A phenylalanine on one of the target's helices offered its aromatic ring to the binder, amid a site of aliphatic and polar side chains. The target was coenzyme PQQ biosynthesis protein PqqD from Kitasatospora, and the binder was a nanobody. All structures and outcomes came from computation, and none from experiment.

Target sequence: MGGAWGTADGPWVGRGSPAHPIGWRLRTGVRLTEDGACDPPVLLHPEGVLLLNERSAAVLRLCDGSRGAGAITAALSAEFAEVAAEQVLAFLAGIAEQGLIEGVCLGERGGG

Starting nanobody: EVQLVESGGGLVQAGGSLRLSCVASGITGSLNFMAWYRQPPGNERDWVATIIYGFIEYADSVKGRFTVSRDNAKNTLYLQMNSLEPEDTATYYCWDQRRRIWGQGTLVTVSS

A model of the two together, with the target as the first chain:
């Protein structure tokens, strides 16, 4: 077996899948309107305003950096009927692609 | 340039069905932030459904009777309307939120 290691890459560094769970959060400069402040709810960002619906707004309220897609799906299912994980994943991926949310590493060690 | 063209409206008896189409012509792209609205004669434009990535929501007055679907390969948004009632009589519009454009509308008349 060859020694095919030796790089200092951590699991959250470099390309590819992170080894640690990630939480989703709004990027700097992106702000969700508070519940009931706007109808429909809106996402404010430097390039404009994005109108939401109840479920998409609820997902974004849960994006505070502490929850991955699974935790978000579970929390949403407690509030709404017929929530599929695939819907949540598609939304998160799409909003992340637009640069409105970002993944952050969830703390996995107690040393920090 | 993207233009939205609705079609499929017409005269239908109460209890009947119609399928509306909204074709996005010009520029290719996913229909990820779309809505259906309707304007009954002499009234303001009312929300019917929103589509935000995987999340589709309906106004209470149409739940269970209307279904939204998409064909991204054809850049087309559909509204399947079943169990039509005279109160569904309206001009139906599609709305593309990202591009901030309305279609020209298609008239649906439901006779008793």
């Amino acid at each position: 077996m060859g020694g095919a290691w030796g790089t200092a890459d951590g699991p959250w560094v470099g390309r590819g899948s992170p080894a640690h769970p990630i939480g989703w959060r709004l990027r700097t400069g992106v702000r969700l309107t508070e519940d009931g402040a706007c109808d429909p709810p809106v996402l404010l960002h430097p390039e404009g305003v994005l109108l939401l619906n109840e479920r998409s707004a609820a997902v974004l309220r849960l994006c505070d950096g502490s929850r991955g897609a699974g935790a978000i799906t579970a929390a949403l299912s407690a509030e709404f009927a017929e929530v599929a994980a695939e819907q949540v994943l598609a939304f998160l991926a799409g909003i992340a692609e637009q640069g409105l949310i970002e993944g952050v590493c969830l703390g996995e060690r107690g040393g920090g | 340039e993207v233009q939205l063209v609705e079609s499929g409206g017409g005269l239908v008896q109460a209890g009947g069905s119609l399928r509306l189409s909204c074709v996005a012509s010009g520029i290719t792209g996913s229909l990820n932030f779309m809505a259906w609205y309707r304007q009954p004669p002499g009234n303001e434009r009312d929300w019917v459904a929103t589509i935000i990535y995987g999340f589709i929501e309906y106004a209470d007055s149409v739940k269970g009777r209307f279904t939204v679907s998409r064909d991204n390969a054809k850049n087309t948004l559909y509204l399947q309307m079943n169990s039509l009632e005279p109160e569904d009589t309206a001009t139906y519009y599609c709305w593309d939120q990202r591009r901030r454009i309305w279609g020209q509308g298609t008239l649906v008349t439901v006779s008793s």

Numbering ran sequentially along each chain, without an antibody scheme. In the starting model, Ile52, Tyr53 and Phe55 of the binder's CDR2 loop gathered around that ring, target Phe91. Binder Phe33 in CDR1 and Gln97 in CDR3 met a target strand at Leu50. Each design was built from, and compared with, the best one so far, called the parent sequence.

## Design 1: Tyr53Met and Glu57Thr

With Tyr53Met and Glu57Thr in CDR2, the binder was predicted to fall far short of the parent sequence. Binder Tyr53 had lain against target Phe91, Gly94 and Ile95, hydrogen bonding to Gln98 and the Gly94 backbone. Binder Glu57 had bonded to the backbone of target Glu54 and Arg55 and formed a salt bridge with Arg55. The variant had no reliable placement, and the loss could not be assigned to either edit.

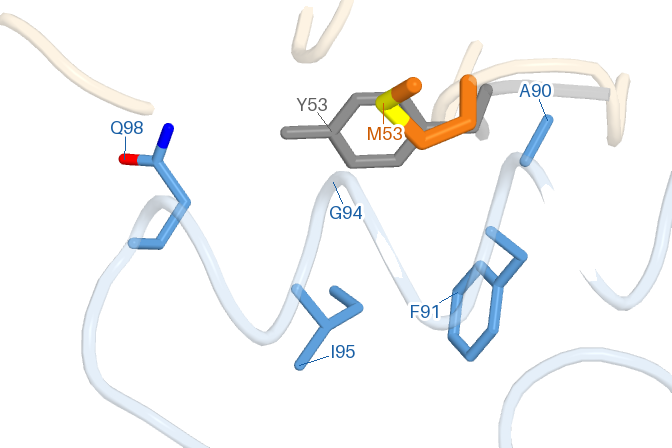
Tyr53Met near target Phe91, Gly94, Ile95 and Gln98, with the old side chain gray, the new one orange and target residues blue. In every panel, a dashed line is a polar contact in that particular model; the text goes by what most predictions agree on, which may be fewer bonds.

## Design 2: Ile56Ala and Arg98Gly

The binder was modified through Ile56Ala in CDR2 and Arg98Gly in CDR3, and its predicted affinity fell. Neither original residue had touched the target consistently, so lost contacts did not explain why the binding mode became uncertain. The smaller residues may have loosened their loops.

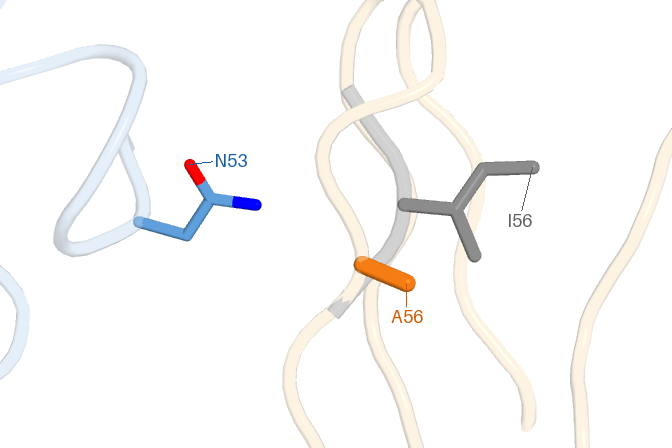
Ile56Ala beside target Asn53.

## Design 3: Gln97Pro

Gln97Pro left the nanobody a much weaker predicted binder. In CDR3, Gln97 had rested on target Leu50 and Leu51 and hydrogen bonded to the Leu51 backbone. Proline, which cannot donate a hydrogen bond and restricts the backbone, probably broke this link to the strand. No dependable complex emerged.

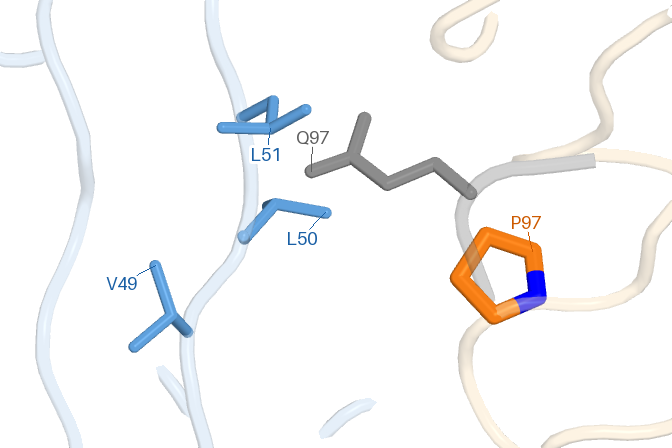
Gln97Pro beside target Val49, Leu50 and Leu51.

## Design 4: Ile52Glu

With Ile52Glu in place, the binder underperformed the parent sequence in the prediction. Binder Ile52 had nestled among target Leu52, Asn53, Ser56 and Phe91. The glutamate variant could not be placed with confidence, plausibly because a carboxylate would shed water there without finding a positive partner.

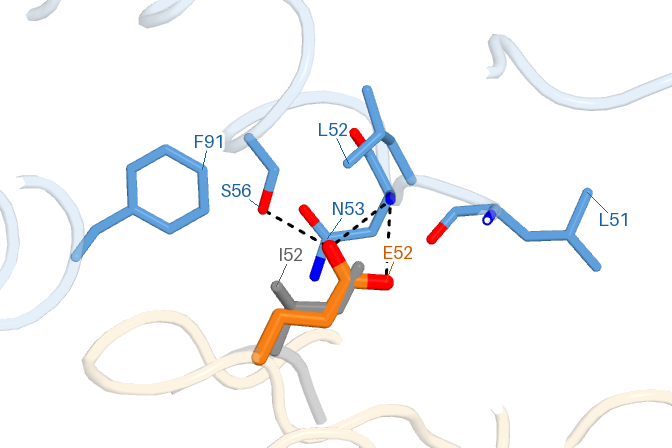
Ile52Glu among target Leu52, Asn53, Ser56 and Phe91.

## Design 5: Phe33Ile

Phe33Ile altered CDR1, and the binder's computed affinity rose. Both side chains leaned on target Leu50, so the contacts gave no clear reason. A smaller, branched hydrocarbon may have fitted against the leucine more comfortably than a flat ring. The edit was carried forward into the parent sequence.

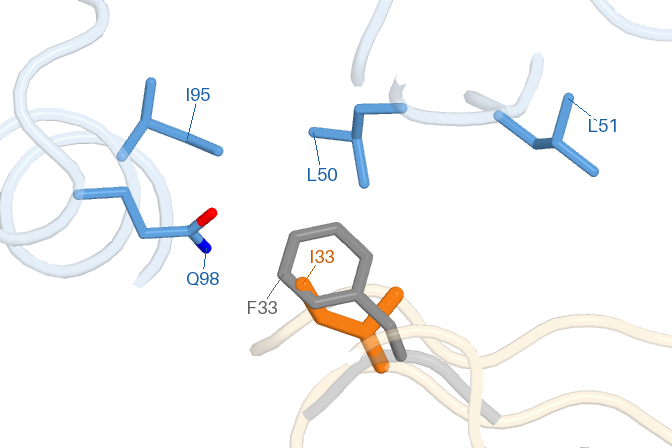
Phe33Ile with target Leu50, Leu51, Ile95 and Gln98.

## Design 6: Phe55Ile

Phe55Ile made the nanobody a weaker binder in the model. Binder Phe55 had filled a pocket lined by target Arg55, Ser56, Val59, Leu76, Gln87, Val88 and Phe91. Isoleucine reached only Arg55, Ser56 and Phe91, apparently leaving the deeper hydrophobic lining uncovered.

Its neighbours changed too. Binder Ile52 lost touch with target Ser56, binder Gly54 lost its hydrogen bond to target Gln87, and binder Glu57 lost its bond to the target Glu54 backbone. A salt bridge gained between that binder glutamate and target Arg55 did not compensate.

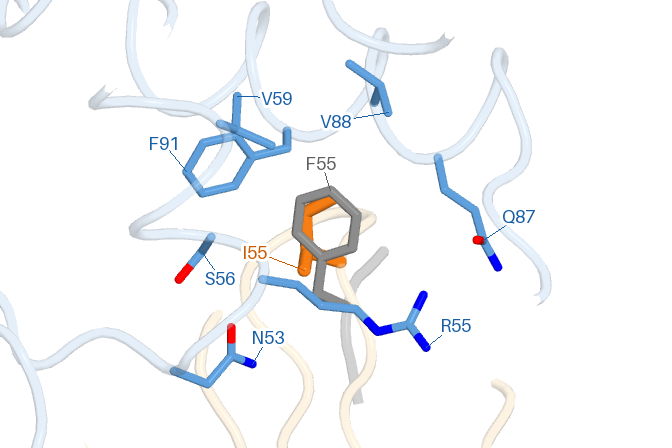
Phe55Ile among target Arg55, Ser56, Val59, Val88 and Phe91.

## Design 7: Tyr53His

Carrying Tyr53His, the binder was predicted to do far worse than the parent sequence, and its position on the target was unresolved. Histidine kept a ring but was shorter and more polar. It probably could not both cover target Phe91 and Ile95 and reach the tyrosine's hydrogen bond partners, target Gly94 and Gln98.

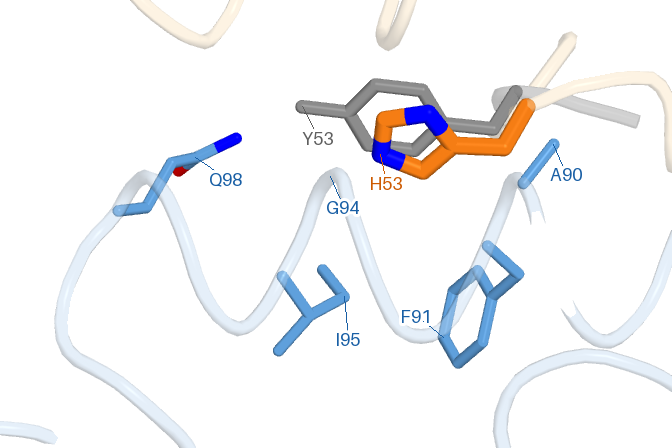
Tyr53His near target Phe91, Gly94, Ile95 and Gln98.

## Design 8: Tyr53Leu and Phe55Trp

The binder was changed through Tyr53Leu and Phe55Trp, and its expected affinity dropped steeply. Both original rings had pressed against target Phe91, whereas the variant found no convincing fit. Leucine lacked the tyrosine hydroxyl, and tryptophan may have been too broad for the pocket, but the effects were not separable.

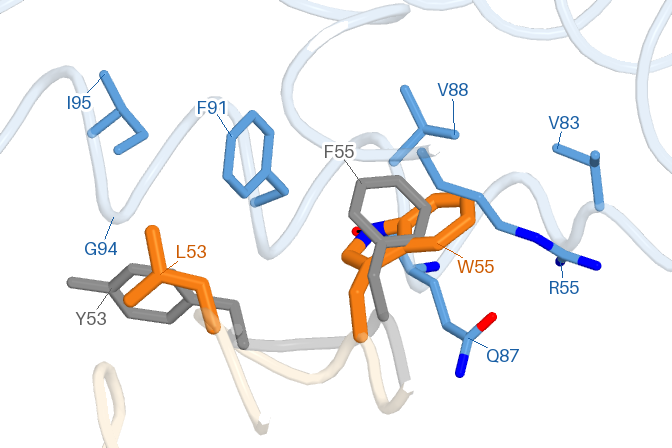
Tyr53Leu and Phe55Trp with target Arg55, Val88, Phe91 and Ile95.

## Design 9: Gly54Ser

Gly54Ser left a far weaker predicted binder, with no trustworthy bound structure. The backbone of binder Gly54, between the aromatic residues of CDR2, had hydrogen bonded to target Gln87. The loop may have relied here on backbone angles that glycine adopts more easily than other residues.

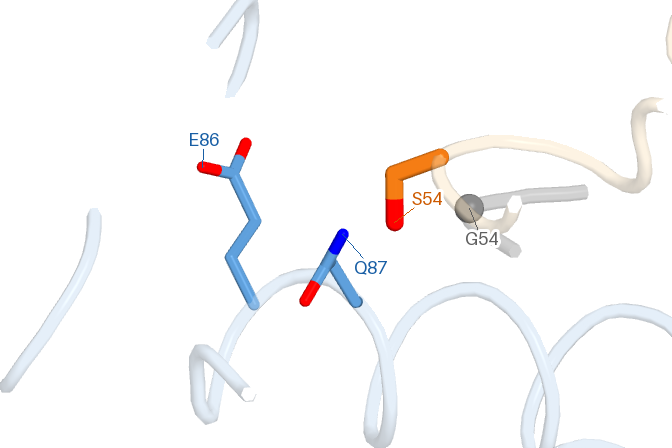
Gly54Ser laid onto the parent sequence's pose, near target Glu86 and Gln87.

## Design 10: Ile33Val and Gly54Tyr

With Ile33Val and Gly54Tyr in place, the binder was computed to underperform the parent sequence. Binder Val33 still met target Leu50. Binder Tyr54 lay against target Gln87 and Ala90, but the backbone hydrogen bond to Gln87 was gone. That loss may have outweighed the added surface, although the shorter valine could also have contributed. Since tyrosine found room, bulk alone seemed a poor explanation for the serine result.

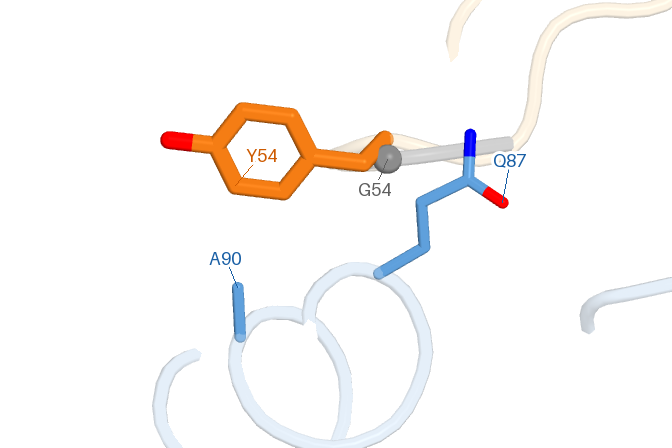
Gly54Tyr beside target Gln87 and Ala90.

## Design 11: Ile56Leu

Ile56Leu modified CDR2, and predicted affinity declined. The isoleucine had only grazed target Asn53, and the leucine just brushed target Arg55. Such marginal contacts explained little, though isoleucine's branching close to the backbone may have helped hold the loop's shape.

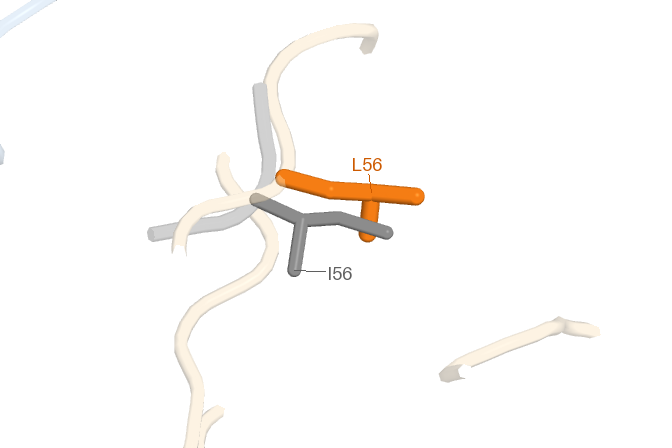
Ile56Leu, with no target residue close enough to be drawn.

## Design 12: Tyr53Thr

Tyr53Thr left the binder much weaker by prediction, without a well-defined orientation on the target. Threonine retained a hydroxyl but held it near the backbone. It was presumably too short to bond to target Gly94 and Gln98 or to replace the ring against target Phe91 and Ile95.

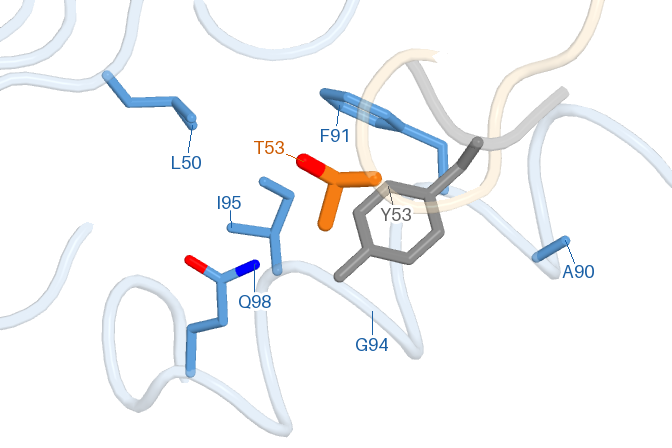
Tyr53Thr near target Phe91, Gly94, Ile95 and Gln98.

## Design 13: Gly54Leu and Phe55Tyr

With Gly54Leu and Phe55Tyr, modelled binding lagged far behind that of the parent sequence, and no credible complex was found. Leucine may have disturbed the backbone bond to target Gln87, while tyrosine may have pushed a hydroxyl toward the nonpolar target Val59 and Leu76. Either edit could have been responsible.

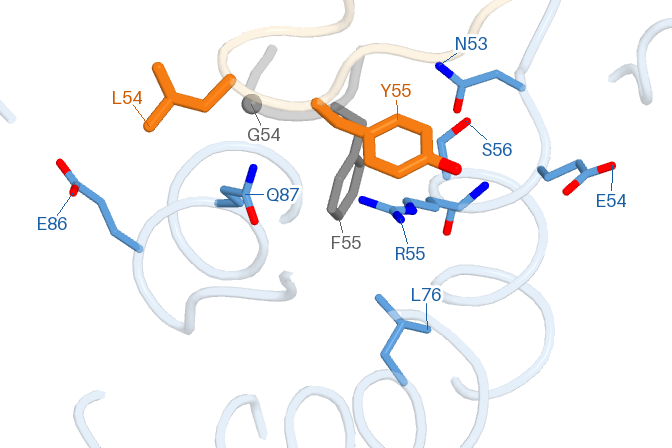
Gly54Leu and Phe55Tyr laid onto the parent sequence's pose, near target Arg55, Ser56, Leu76 and Gln87.

## Design 14: Ser30Asn and Arg98Leu

The binder was modified through Ser30Asn in CDR1 and Arg98Leu in CDR3, and its predicted affinity rose sharply. Binder position 30 made no lasting contact before or after. Binder Leu98, unlike the arginine, settled against target Gln98, and binder Glu57 regained the salt bridge to target Arg55 seen in the starting model.

The leucine's added packing at the edge of the site was a plausible cause, but neither edit was tested alone. Both joined Phe33Ile in the parent sequence.

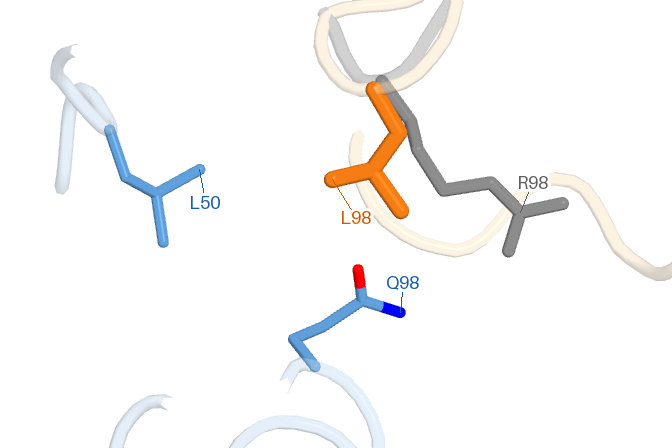
Arg98Leu beside target Leu50 and Gln98.

## Design 15: Gln97Ile

Gln97Ile made the nanobody a far weaker computed binder, and its placement became unreliable. Isoleucine might have suited target Leu50 and Leu51 in hydrophobicity, but it had no side-chain amide. Together with the proline result, this suggested that glutamine's hydrogen bond to the target Leu51 backbone mattered.

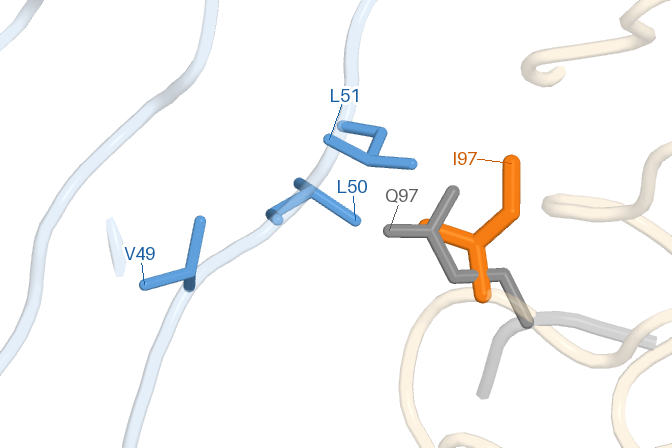
Gln97Ile beside target Val49, Leu50 and Leu51.

## Design 16: Phe55Met and Glu57Arg

With Phe55Met and Glu57Arg in place, the binder was expected to underperform the parent sequence by a wide margin. No clear binding mode remained. Methionine replaced the rigid ring in the pocket with a flexible chain. Arginine removed a like-charge pairing with target Glu54, but would have faced target Arg55 with a positive charge in place of the salt bridge. Each edit's share of the loss was unknown.

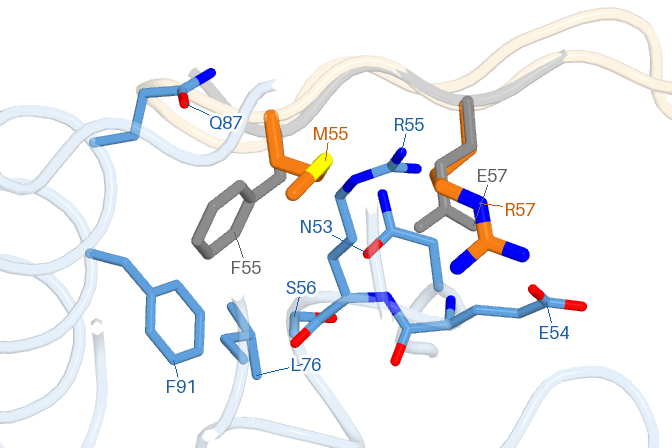
Phe55Met and Glu57Arg laid onto the parent sequence's pose, near target Glu54, Arg55, Leu76 and Phe91.

## Design 17: Gly54Val and Phe55Gly

Gly54Val and Phe55Gly changed the tip of CDR2, and modelled affinity fell steeply. The variant could not be positioned reliably. Valine probably constrained the backbone that had bonded to target Gln87, and glycine left nothing to fill the pocket beside target Phe91, though only the combined effect was seen.

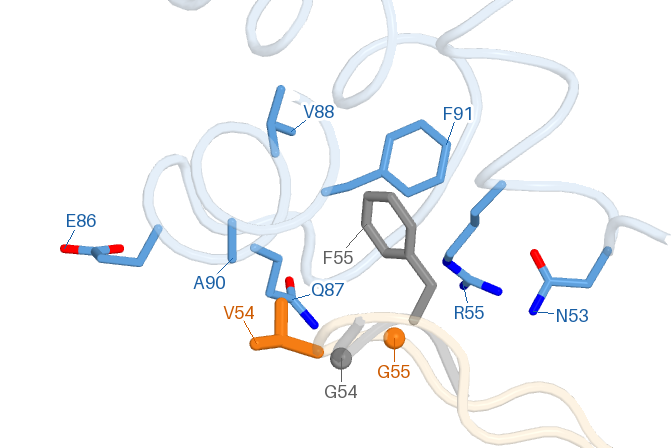
Gly54Val and Phe55Gly laid onto the parent sequence's pose, near target Arg55, Gln87, Val88 and Phe91.

## Design 18: Phe55Glu

Phe55Glu left a much weaker predicted binder, with no secure fit to the target. Although target Arg55 offered a nearby positive charge, the ring had also reached target Val59, Leu76, Val88 and Phe91. Burying a carboxylate among these probably cost more than any charge pairing could return.

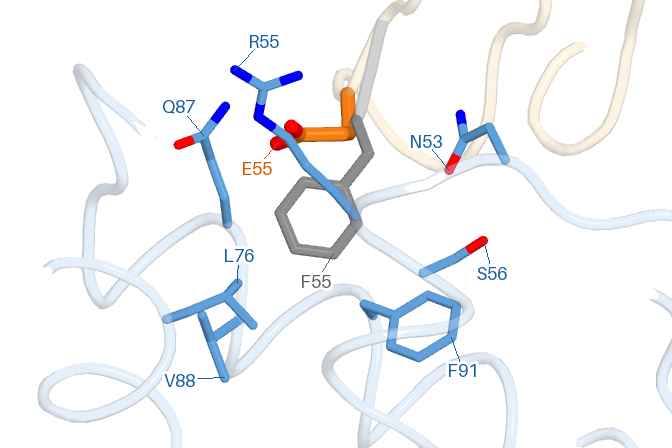
Phe55Glu laid onto the parent sequence's pose, near target Arg55, Leu76, Val88 and Phe91.

## The final design and what the predictions favored

Design 14 was the best overall, carrying Ser30Asn, Phe33Ile and Arg98Leu. It was predicted to bind far better than the starting nanobody, through an interface modelled with moderate confidence.

Final sequence: EVQLVESGGGLVQAGGSLRLSCVASGITGNLNIMAWYRQPPGNERDWVATIIYGFIEYADSVKGRFTVSRDNAKNTLYLQMNSLEPEDTATYYCWDQLRRIWGQGTLVTVSS

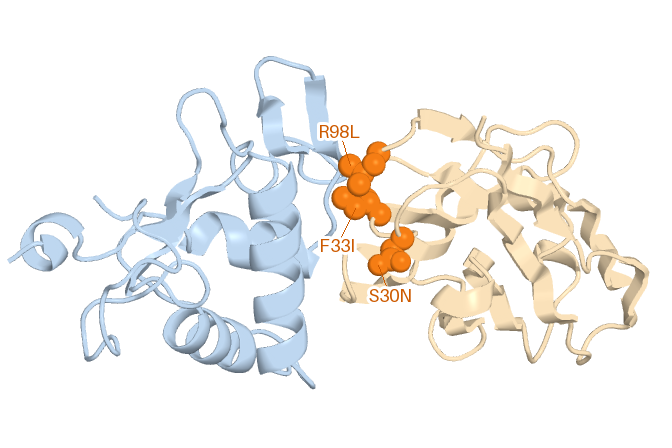
The whole final complex, with the target pale blue, the binder pale orange and the side chains that differ from the start as orange spheres.

CDR2 carried the core of the interface, and the predictions favored keeping it intact. Around target Phe91, they preferred a nonpolar isoleucine at binder position 52, a tyrosine offering both ring and hydroxyl at 53, and a pocket-filling phenylalanine at 55. Binder Gly54 supplied the backbone bond to target Gln87, and binder Ile56 was preferred to leucine despite little contact. On the polar flank, binder Thr50 hydrogen bonded to target Asn53 and binder Glu57 paired with target Arg55, although the threonine was never edited and the glutamate never alone.

The predicted gains came outside CDR2. There the models favored isoleucine at binder position 33 against target Leu50, and binder Leu98 against target Gln98, the latter tested only alongside binder Asn30. They also favored retaining binder Gln97 with its bond to the target strand. They disfavored negative charge at binder positions 52 and 55, smaller side chains at 53 and 55, replacement of the glycine at 54, and nonpolar residues at 97.